Designing a minibinder against the Streptomyces addiction module toxin RelE

This site on RelE mixes aromatic and aliphatic side chains with polar and charged ones. A binder has to cover nonpolar surface while compensating any polar group that it takes out of water.

The target sequence is: MKGMVELYAVEAEPEVVSWMTGLIDRHHAHVDFAVGMLAEQVETLRGPYCKHLGGKTWELRFNLGTQAHRVSYWVAPGKRIVLLTHFRKTKMNEKAEVARAIAAQAACEARHAGEATHEYSRATKKGE

The starting minibinder, 63 residues long, is: EDEDEDFDYDFMDVLFEFLQLYKETGSLEEAFRKMSKGKNAKLFNQHPREIVELIIEYLKRRQ

The two are predicted to dock like this:
């Protein structure tokens, strides 16, 4: 049975969908769990795996294998979580990726004023 | 040094592992025992109650 976690819907920008489509099954399940935790716990979720980046932009943090990955997101009106950008953390890319995530949030919010939103596509495996 | 929390990326991994152990054993007590002796014991044992509480909340919301 799917749909047990209906408090918040999860949407993803094309960049995140494309990244998830390329994941091996074990890694996809891990991302699905992390996103599921976020969707279940968004109102109370605090701690080391979520970080406020600035404004309305947040970041979900986890490892896939030995590599640190980060997915930016924002909580949109209508109990929706929109996954914005993804990157694999390195020593040198964090500042640029934070700036990119903040710009992505602003662009996403502007589109909601006049355009349909993306939904979590079936090309992104949802696992169990 | 700064508010960098790179160590905390492992926290989500520990949550995921605890959930898998719970699914395998059907018992929070047994999952706890296995986690405290497993490969992630170091991080789990620093925050055992927080991890268990988060998984309990996760499971309750999915019921």

Every structure and binding effect described here is a computed prediction, not a measurement. Each design makes swaps in the best binder so far, called the reference, and replaces it only by doing better. Swapped residues always belong to the binder.

1. How does predicted affinity change with glutamate in place of Phe16 and glutamine in place of Glu57? Prediction: It falls. Neither this design nor the starting binder adopts a reliable position on the target, so contacts cannot explain the difference. The starting binder remains the reference.

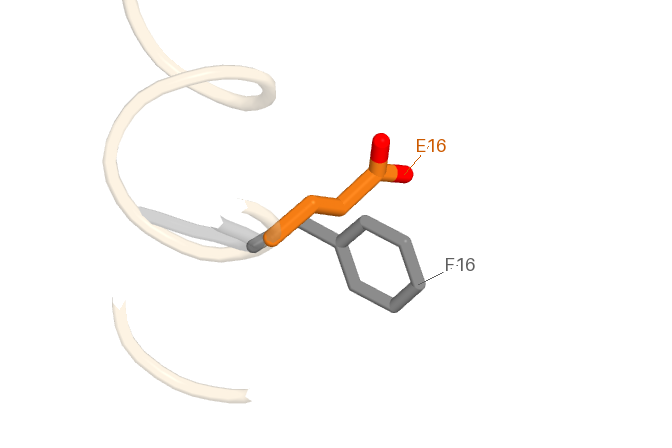
Glutamate (orange) in place of Phe16 (gray), with the old binder laid onto the new pose; target residues, blue in other close-ups, are too distant to draw. In every panel, a dashed line is a polar contact in that particular model; the text goes by what most predictions agree on, which may be fewer bonds.

2. Would phenylalanine in place of Met12, serine in place of Asp13 and histidine in place of Tyr58 be a step backward? Prediction: No, a step forward. A defined complex appears. Phe12, in the first helix, nestles among target Phe33, Ala34, Met37, Tyr49 and Leu60, while Ser13 grazes target His30. His58, in the fourth helix, meets target Met37 and hydrogen-bonds to target Glu40. Burying a ring in that hydrophobic patch probably helps, though no swap is tested alone. All three carry forward.

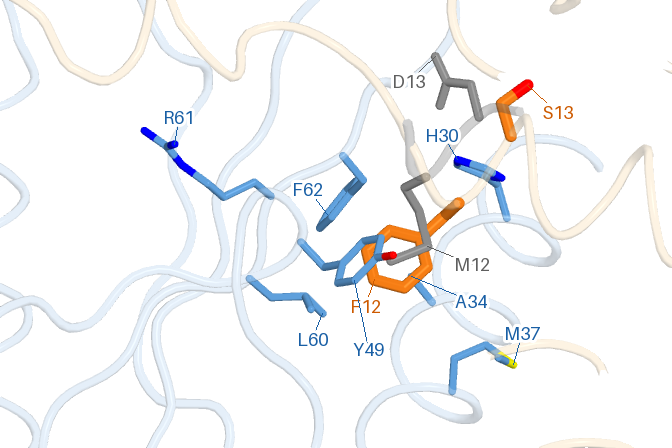
Phenylalanine in place of Met12 and serine in place of Asp13, with target His30, Met37, Tyr49 and Leu60.

3. What do asparagine in place of Glu3, lysine in place of Asp4 and threonine in place of Asp10 do to the interaction? Prediction: They loosen it greatly. In the reference, Glu3 and Asp4 form salt bridges with target Lys51 and Arg61, and Asp10 hydrogen-bonds to target His30 and the backbone of Asn63. Removing these acids together may be why the binder no longer docks reliably.

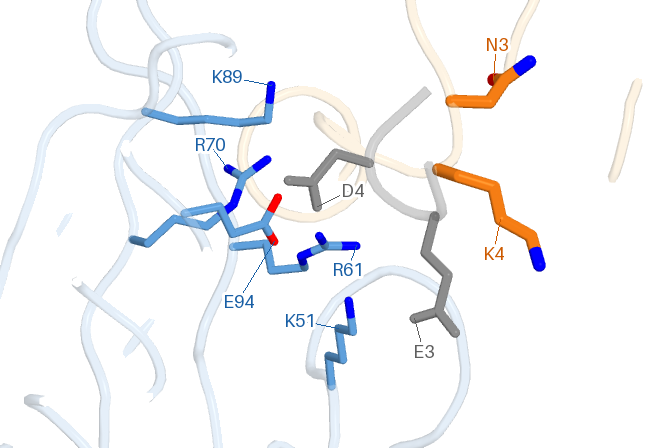
Lysine in place of Asp4 and asparagine in place of Glu3, laid onto the reference pose near target Lys51, Arg61 and Glu94.

4. Do arginine in place of Asp4, leucine in place of Phe7 and glutamate in place of Phe12 leave binding intact? Prediction: No, they severely impair it. The binder loses its defined placement. Plausibly, glutamate is costly to bury in the hydrophobic patch, arginine cannot pair with target Arg61, and leucine alters the packing that Phe7 has against target Pro48.

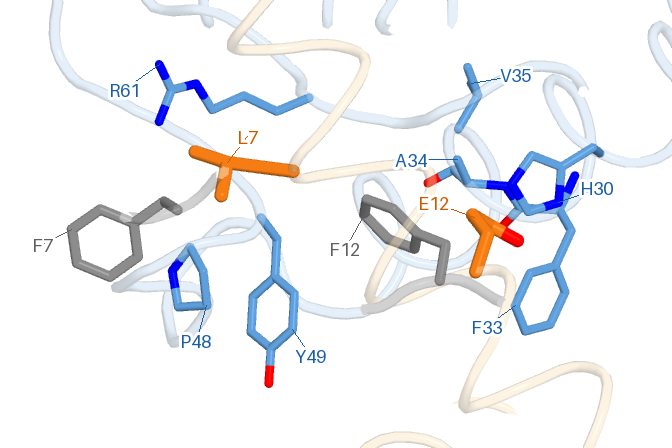
Glutamate in place of Phe12 and leucine in place of Phe7, laid onto the reference pose near target Phe33, Pro48 and Tyr49.

5. How does predicted affinity respond to methionine in place of Phe12, glutamate in place of Phe16 and threonine in place of Val52? Prediction: It falls. Two rings that rest against target Phe33 disappear, and the pose becomes uncertain. Val52 has no lasting target contact, so lost aromatic packing is the likelier cause, although the swaps cannot be separated.

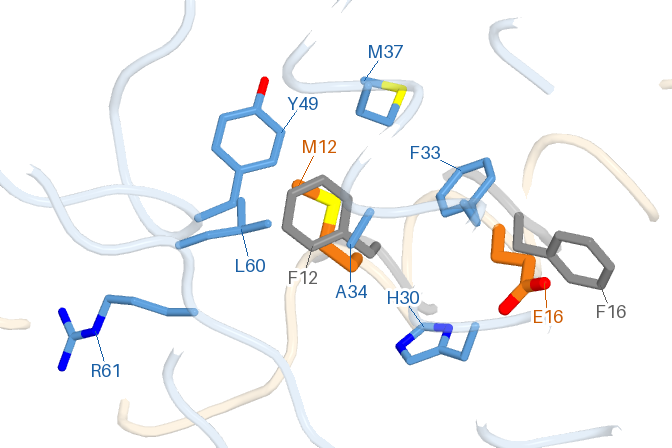
Methionine in place of Phe12 and glutamate in place of Phe16, with target His30, Phe33, Met37 and Tyr49.

6. Would methionine in place of Leu54 and glutamine in place of Glu57 set the binder back? Prediction: No, binding improves. In the fourth helix, Met54 keeps leucine's backbone hydrogen bond to target Gln41 and its contacts with target Leu45 and Tyr49. It adds packing against target Met37 and Gln41, perhaps because its flexible chain reaches farther. Gln57 touches target Gln41 more lightly than glutamate does. Both swaps join the reference.

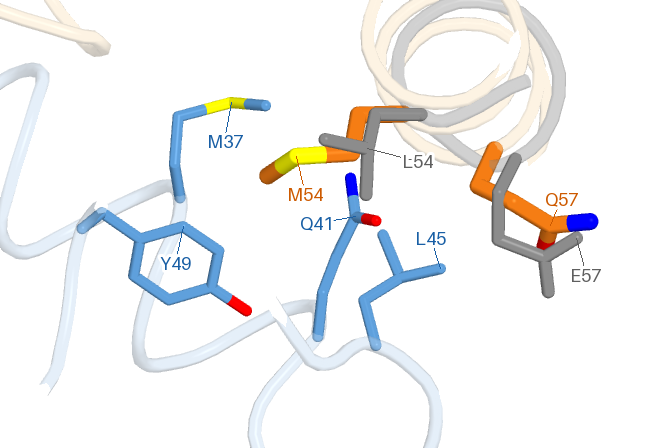
Methionine in place of Leu54 and glutamine in place of Glu57, with target Met37, Gln41, Leu45 and Tyr49.

7. What happens to the interaction with asparagine in place of Glu1, glutamine in place of Glu5 and tryptophan in place of Phe12? Prediction: It loosens. No dependable complex forms, even though Glu1 has no steady partner and neutralizing Glu5 should ease repulsion from target Glu94. Tryptophan may be too bulky for the space that phenylalanine fills.

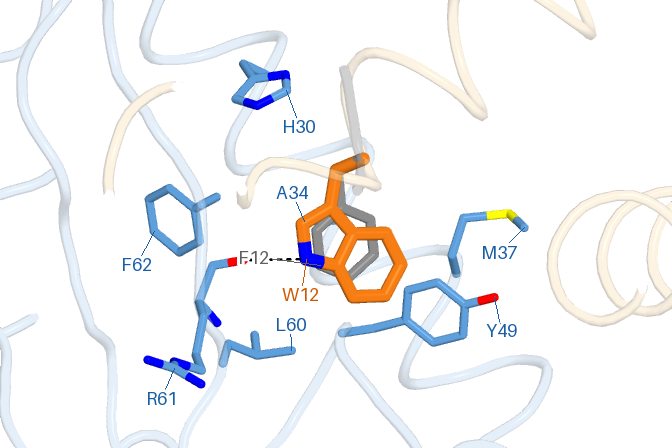
Tryptophan in place of Phe12, with target Ala34, Met37, Tyr49, Leu60 and Phe62.

8. Does binding survive alanine in place of Asp8, glutamate in place of Phe16 and leucine in place of Ser36? Prediction: Yes, and it improves greatly. Glu16 retains contact with target Phe33 and gains a hydrogen bond to target His30, which phenylalanine's side chain cannot make. Ala8 brushes target Asn63, as aspartate does, plus Ala68 and Arg70; position 36 stays off the interface. The new bond may contribute, but Glu16 also appears in designs 1 and 5, so context seems to matter. All three swaps are kept.

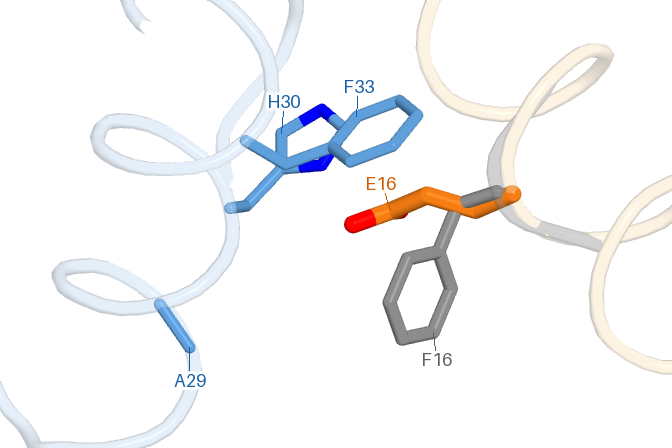
Glutamate in place of Phe16, with target Ala29, His30 and Phe33.

9. What change in predicted affinity follows from lysine in place of Glu5 and tyrosine in place of both Phe11 and Phe12? Prediction: It falls steeply. Glu5 has no steady partner, but Phe11 lies against target Pro48 and Tyr49, and Phe12 fills the hydrophobic patch. Burying the added hydroxyls may be costly enough to explain why the pose is lost.

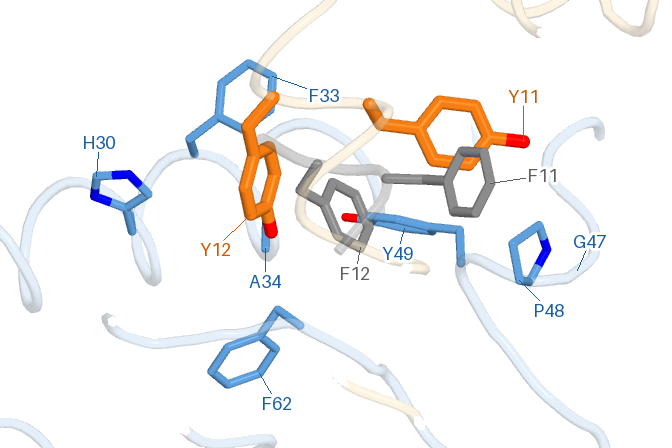
Tyrosine in place of Phe11 and Phe12, with target Phe33, Ala34, Pro48 and Tyr49.

10. Would glutamine in place of Asp6 and arginine in place of His58 be a step backward? Prediction: Yes, binding worsens. Position 6 stays out of contact. Arg58 turns histidine's hydrogen bond with target Glu40 into a salt bridge, but the binder shifts. Its Phe7 and Glu50 gain contacts, while its Phe11 leaves target Pro48, its Met54 leaves target Tyr49, and its Arg61 loses a bond to the backbone of target Glu40. The losses apparently outweigh the gains.

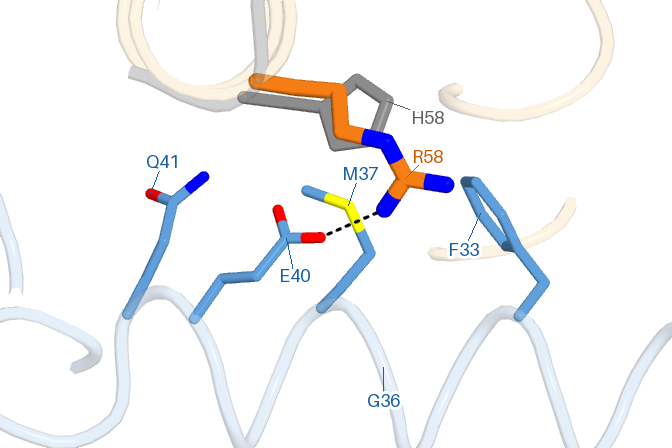
Arginine in place of His58, with target Phe33, Met37 and Glu40.

11. What do serine in place of Glu5 and glutamine in place of Phe12 do to the interaction? Prediction: They loosen it greatly. The binder has no settled placement. Since Glu5 lacks a lasting contact, the likelier cause is a polar amide, even an uncharged one, replacing the ring among the target's hydrophobic residues.

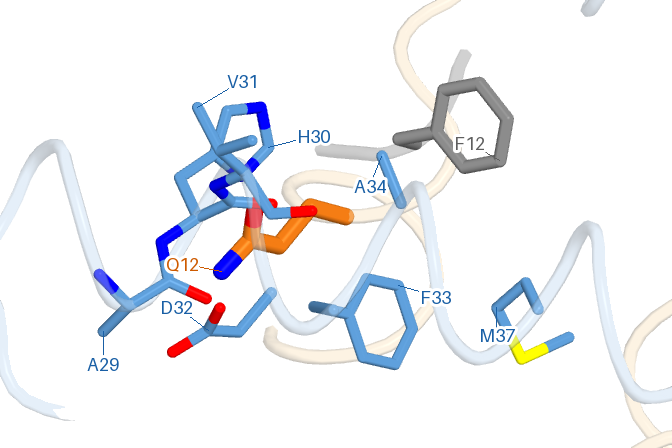
Glutamine in place of Phe12, laid onto the reference pose near target His30, Phe33, Ala34 and Met37.

12. Do phenylalanine in place of Ala8, isoleucine in place of Phe12 and serine in place of Met54 leave binding intact? Prediction: No, they badly impair it. Ile12 touches target His30 and Phe62 but misses Met37, Leu60 and Arg61. Ser54 gives up packing against target Leu45 and Tyr49. New hydrogen bonds, including Ser54 to target Gln41 and the Phe8 backbone to target Asn63, seem a poor exchange for that nonpolar contact.

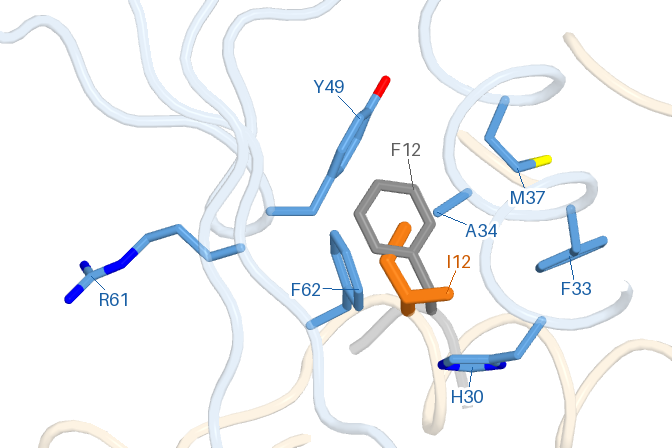
Isoleucine in place of Phe12, with target His30, Phe33, Met37 and Tyr49.

13. How does predicted affinity change with threonine in place of Asp10, tryptophan in place of Leu15 and methionine in place of His47? Prediction: It drops sharply. No reliable pose remains. Tryptophan may crowd target Phe33, Met37 and Tyr49, where leucine sits. The other swaps could also disturb the hydrogen bonds of Asp10 and the contact between loop residue His47 and target Pro48.

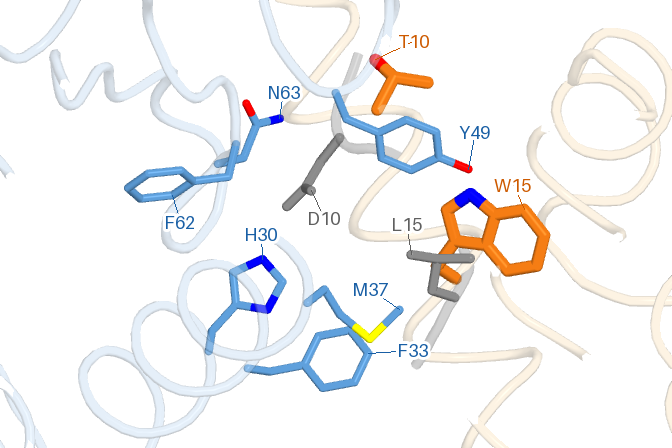
Tryptophan in place of Leu15 and threonine in place of Asp10, laid onto the reference pose near target His30, Phe33, Met37 and Asn63.

14. Would tyrosine in place of Glu5 and serine in place of Asp10 set the binder back? Prediction: Yes, binding worsens greatly. Docking becomes uncertain. Serine may be too short to span target His30 and Asn63 as aspartate does, although a bulky ring at the previously unengaged position 5 could also be responsible.

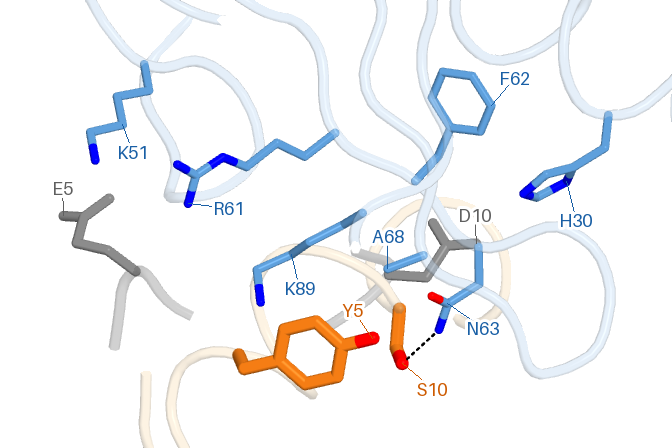
Serine in place of Asp10 and tyrosine in place of Glu5, with target His30, Lys51, Phe62 and Asn63.

15. What happens to the interaction with tryptophan in place of Phe11, glutamine in place of Ser13 and valine in place of His47? Prediction: It loosens drastically. Phe11 and His47 both rest against target Pro48, and Ser13 skims target His30. Larger side chains at 11 and 13 may not fit, but without a trustworthy pose the cause stays open.

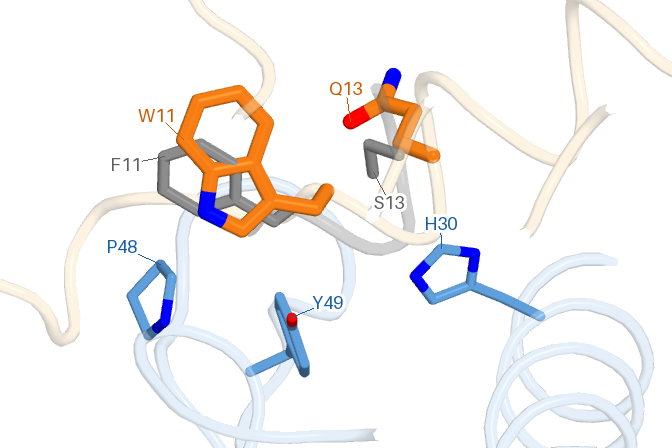
Tryptophan in place of Phe11 and glutamine in place of Ser13, with target His30, Pro48 and Tyr49.

16. Does binding stay intact with glutamine in place of Ala8, arginine in place of Glu16 and lysine in place of Ile51? Prediction: No, it suffers severely. The complex is no longer well defined. Arginine cannot accept a hydrogen bond from target His30 as glutamate can, glutamine adds bulk at position 8, and lysine brings charge near target Tyr49. Any of these might contribute.

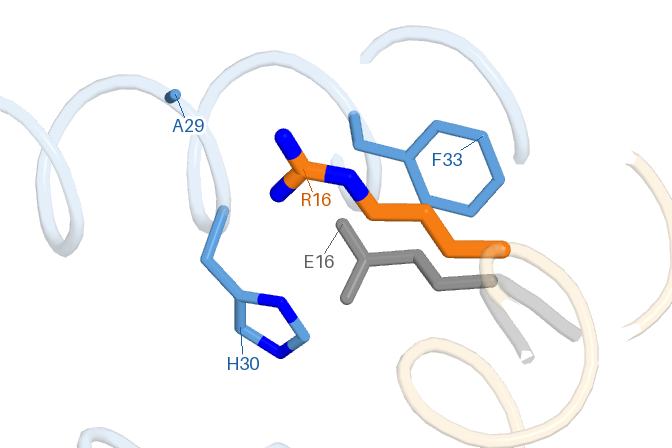
Arginine in place of Glu16, with target Ala29, His30 and Phe33.

17. How does predicted affinity respond to glutamine in place of Asp10 and alanine in place of Leu15? Prediction: It rises. The local contacts do not explain this: Gln10 loses aspartate's hydrogen bonds and only grazes target Asn63, while Ala15 keeps only target Phe33. However, the binder shifts, bringing its Phe7 and Ala8 against target Pro48, which its Phe11 leaves, and its Tyr9 against target Arg61. This new seating may repay the losses. Both swaps carry forward.

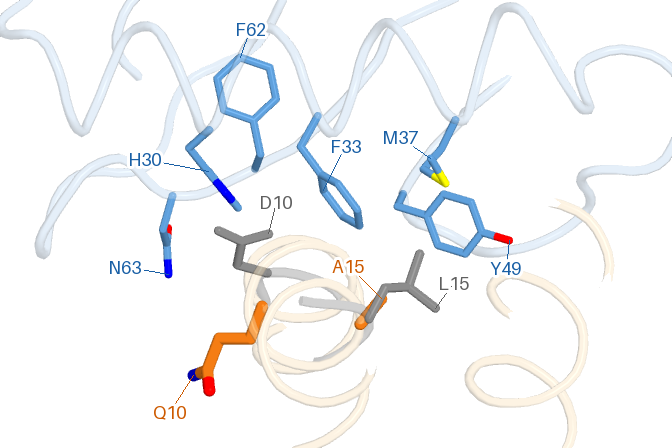
Glutamine in place of Asp10 and alanine in place of Leu15, with target His30, Phe33, Met37 and Asn63.

18. Would valine in place of Ala8 and threonine in place of Met54 be a step backward? Prediction: Yes, a large one. Val8 keeps contact with target Pro48 and adds target Arg61. Thr54 retains the backbone bond to target Gln41 but loses target Met37 and Tyr49. As in design 12, a short polar residue at 54 probably sacrifices useful packing, though both designs also enlarge position 8.

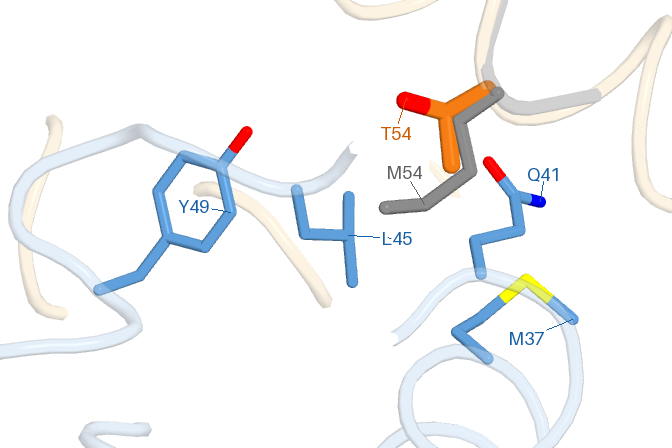
Threonine in place of Met54, with target Met37, Gln41, Leu45 and Tyr49.

The best binder overall is design 17, predicted to bind far better than the start: EDEDEDFAYQFFSVAEEFLQLYKETGSLEEAFRKMLKGKNAKLFNQHPREIVEMIIQHLKRRQ

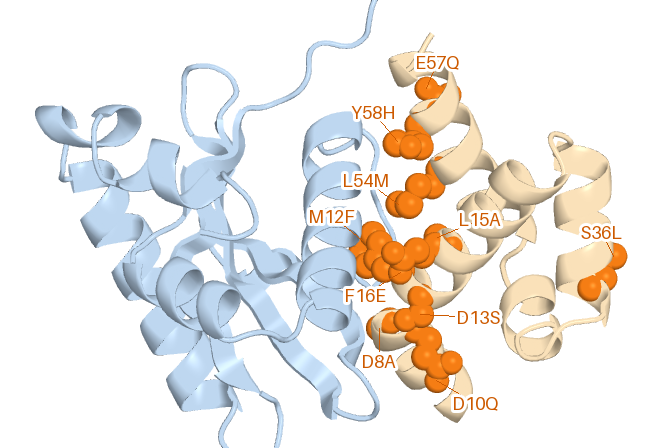
The final complex, with the target pale blue, the binder pale orange and side chains that differ from the start as orange spheres.

The predictions favor a hydrophobic center supplied by the binder's first and fourth helices. Phe12 covers target Phe33, Ala34, Met37, Tyr49 and Leu60, and every design replacing it fares worse, though always alongside other swaps. Long, nonpolar Met54 and aromatic Phe11 also lie against target Tyr49. Phe7 and small Ala8 meet target Pro48, while Tyr9 lies along target Arg61, Phe62 and Ala68.

Around that center, the predictions favor hydrogen-bonding side chains: binder Ser13 and Glu16 for target His30, and binder His58 for target Glu40. They disfavor designs with polar, aliphatic or larger residues at 12, bigger rings at 11, tryptophan at 15, serine or threonine at 10 or 54, and arginine at 16 or 58. Because a swap can reseat the whole binder, a contact gained or lost is best judged together with the rest of the modelled interface.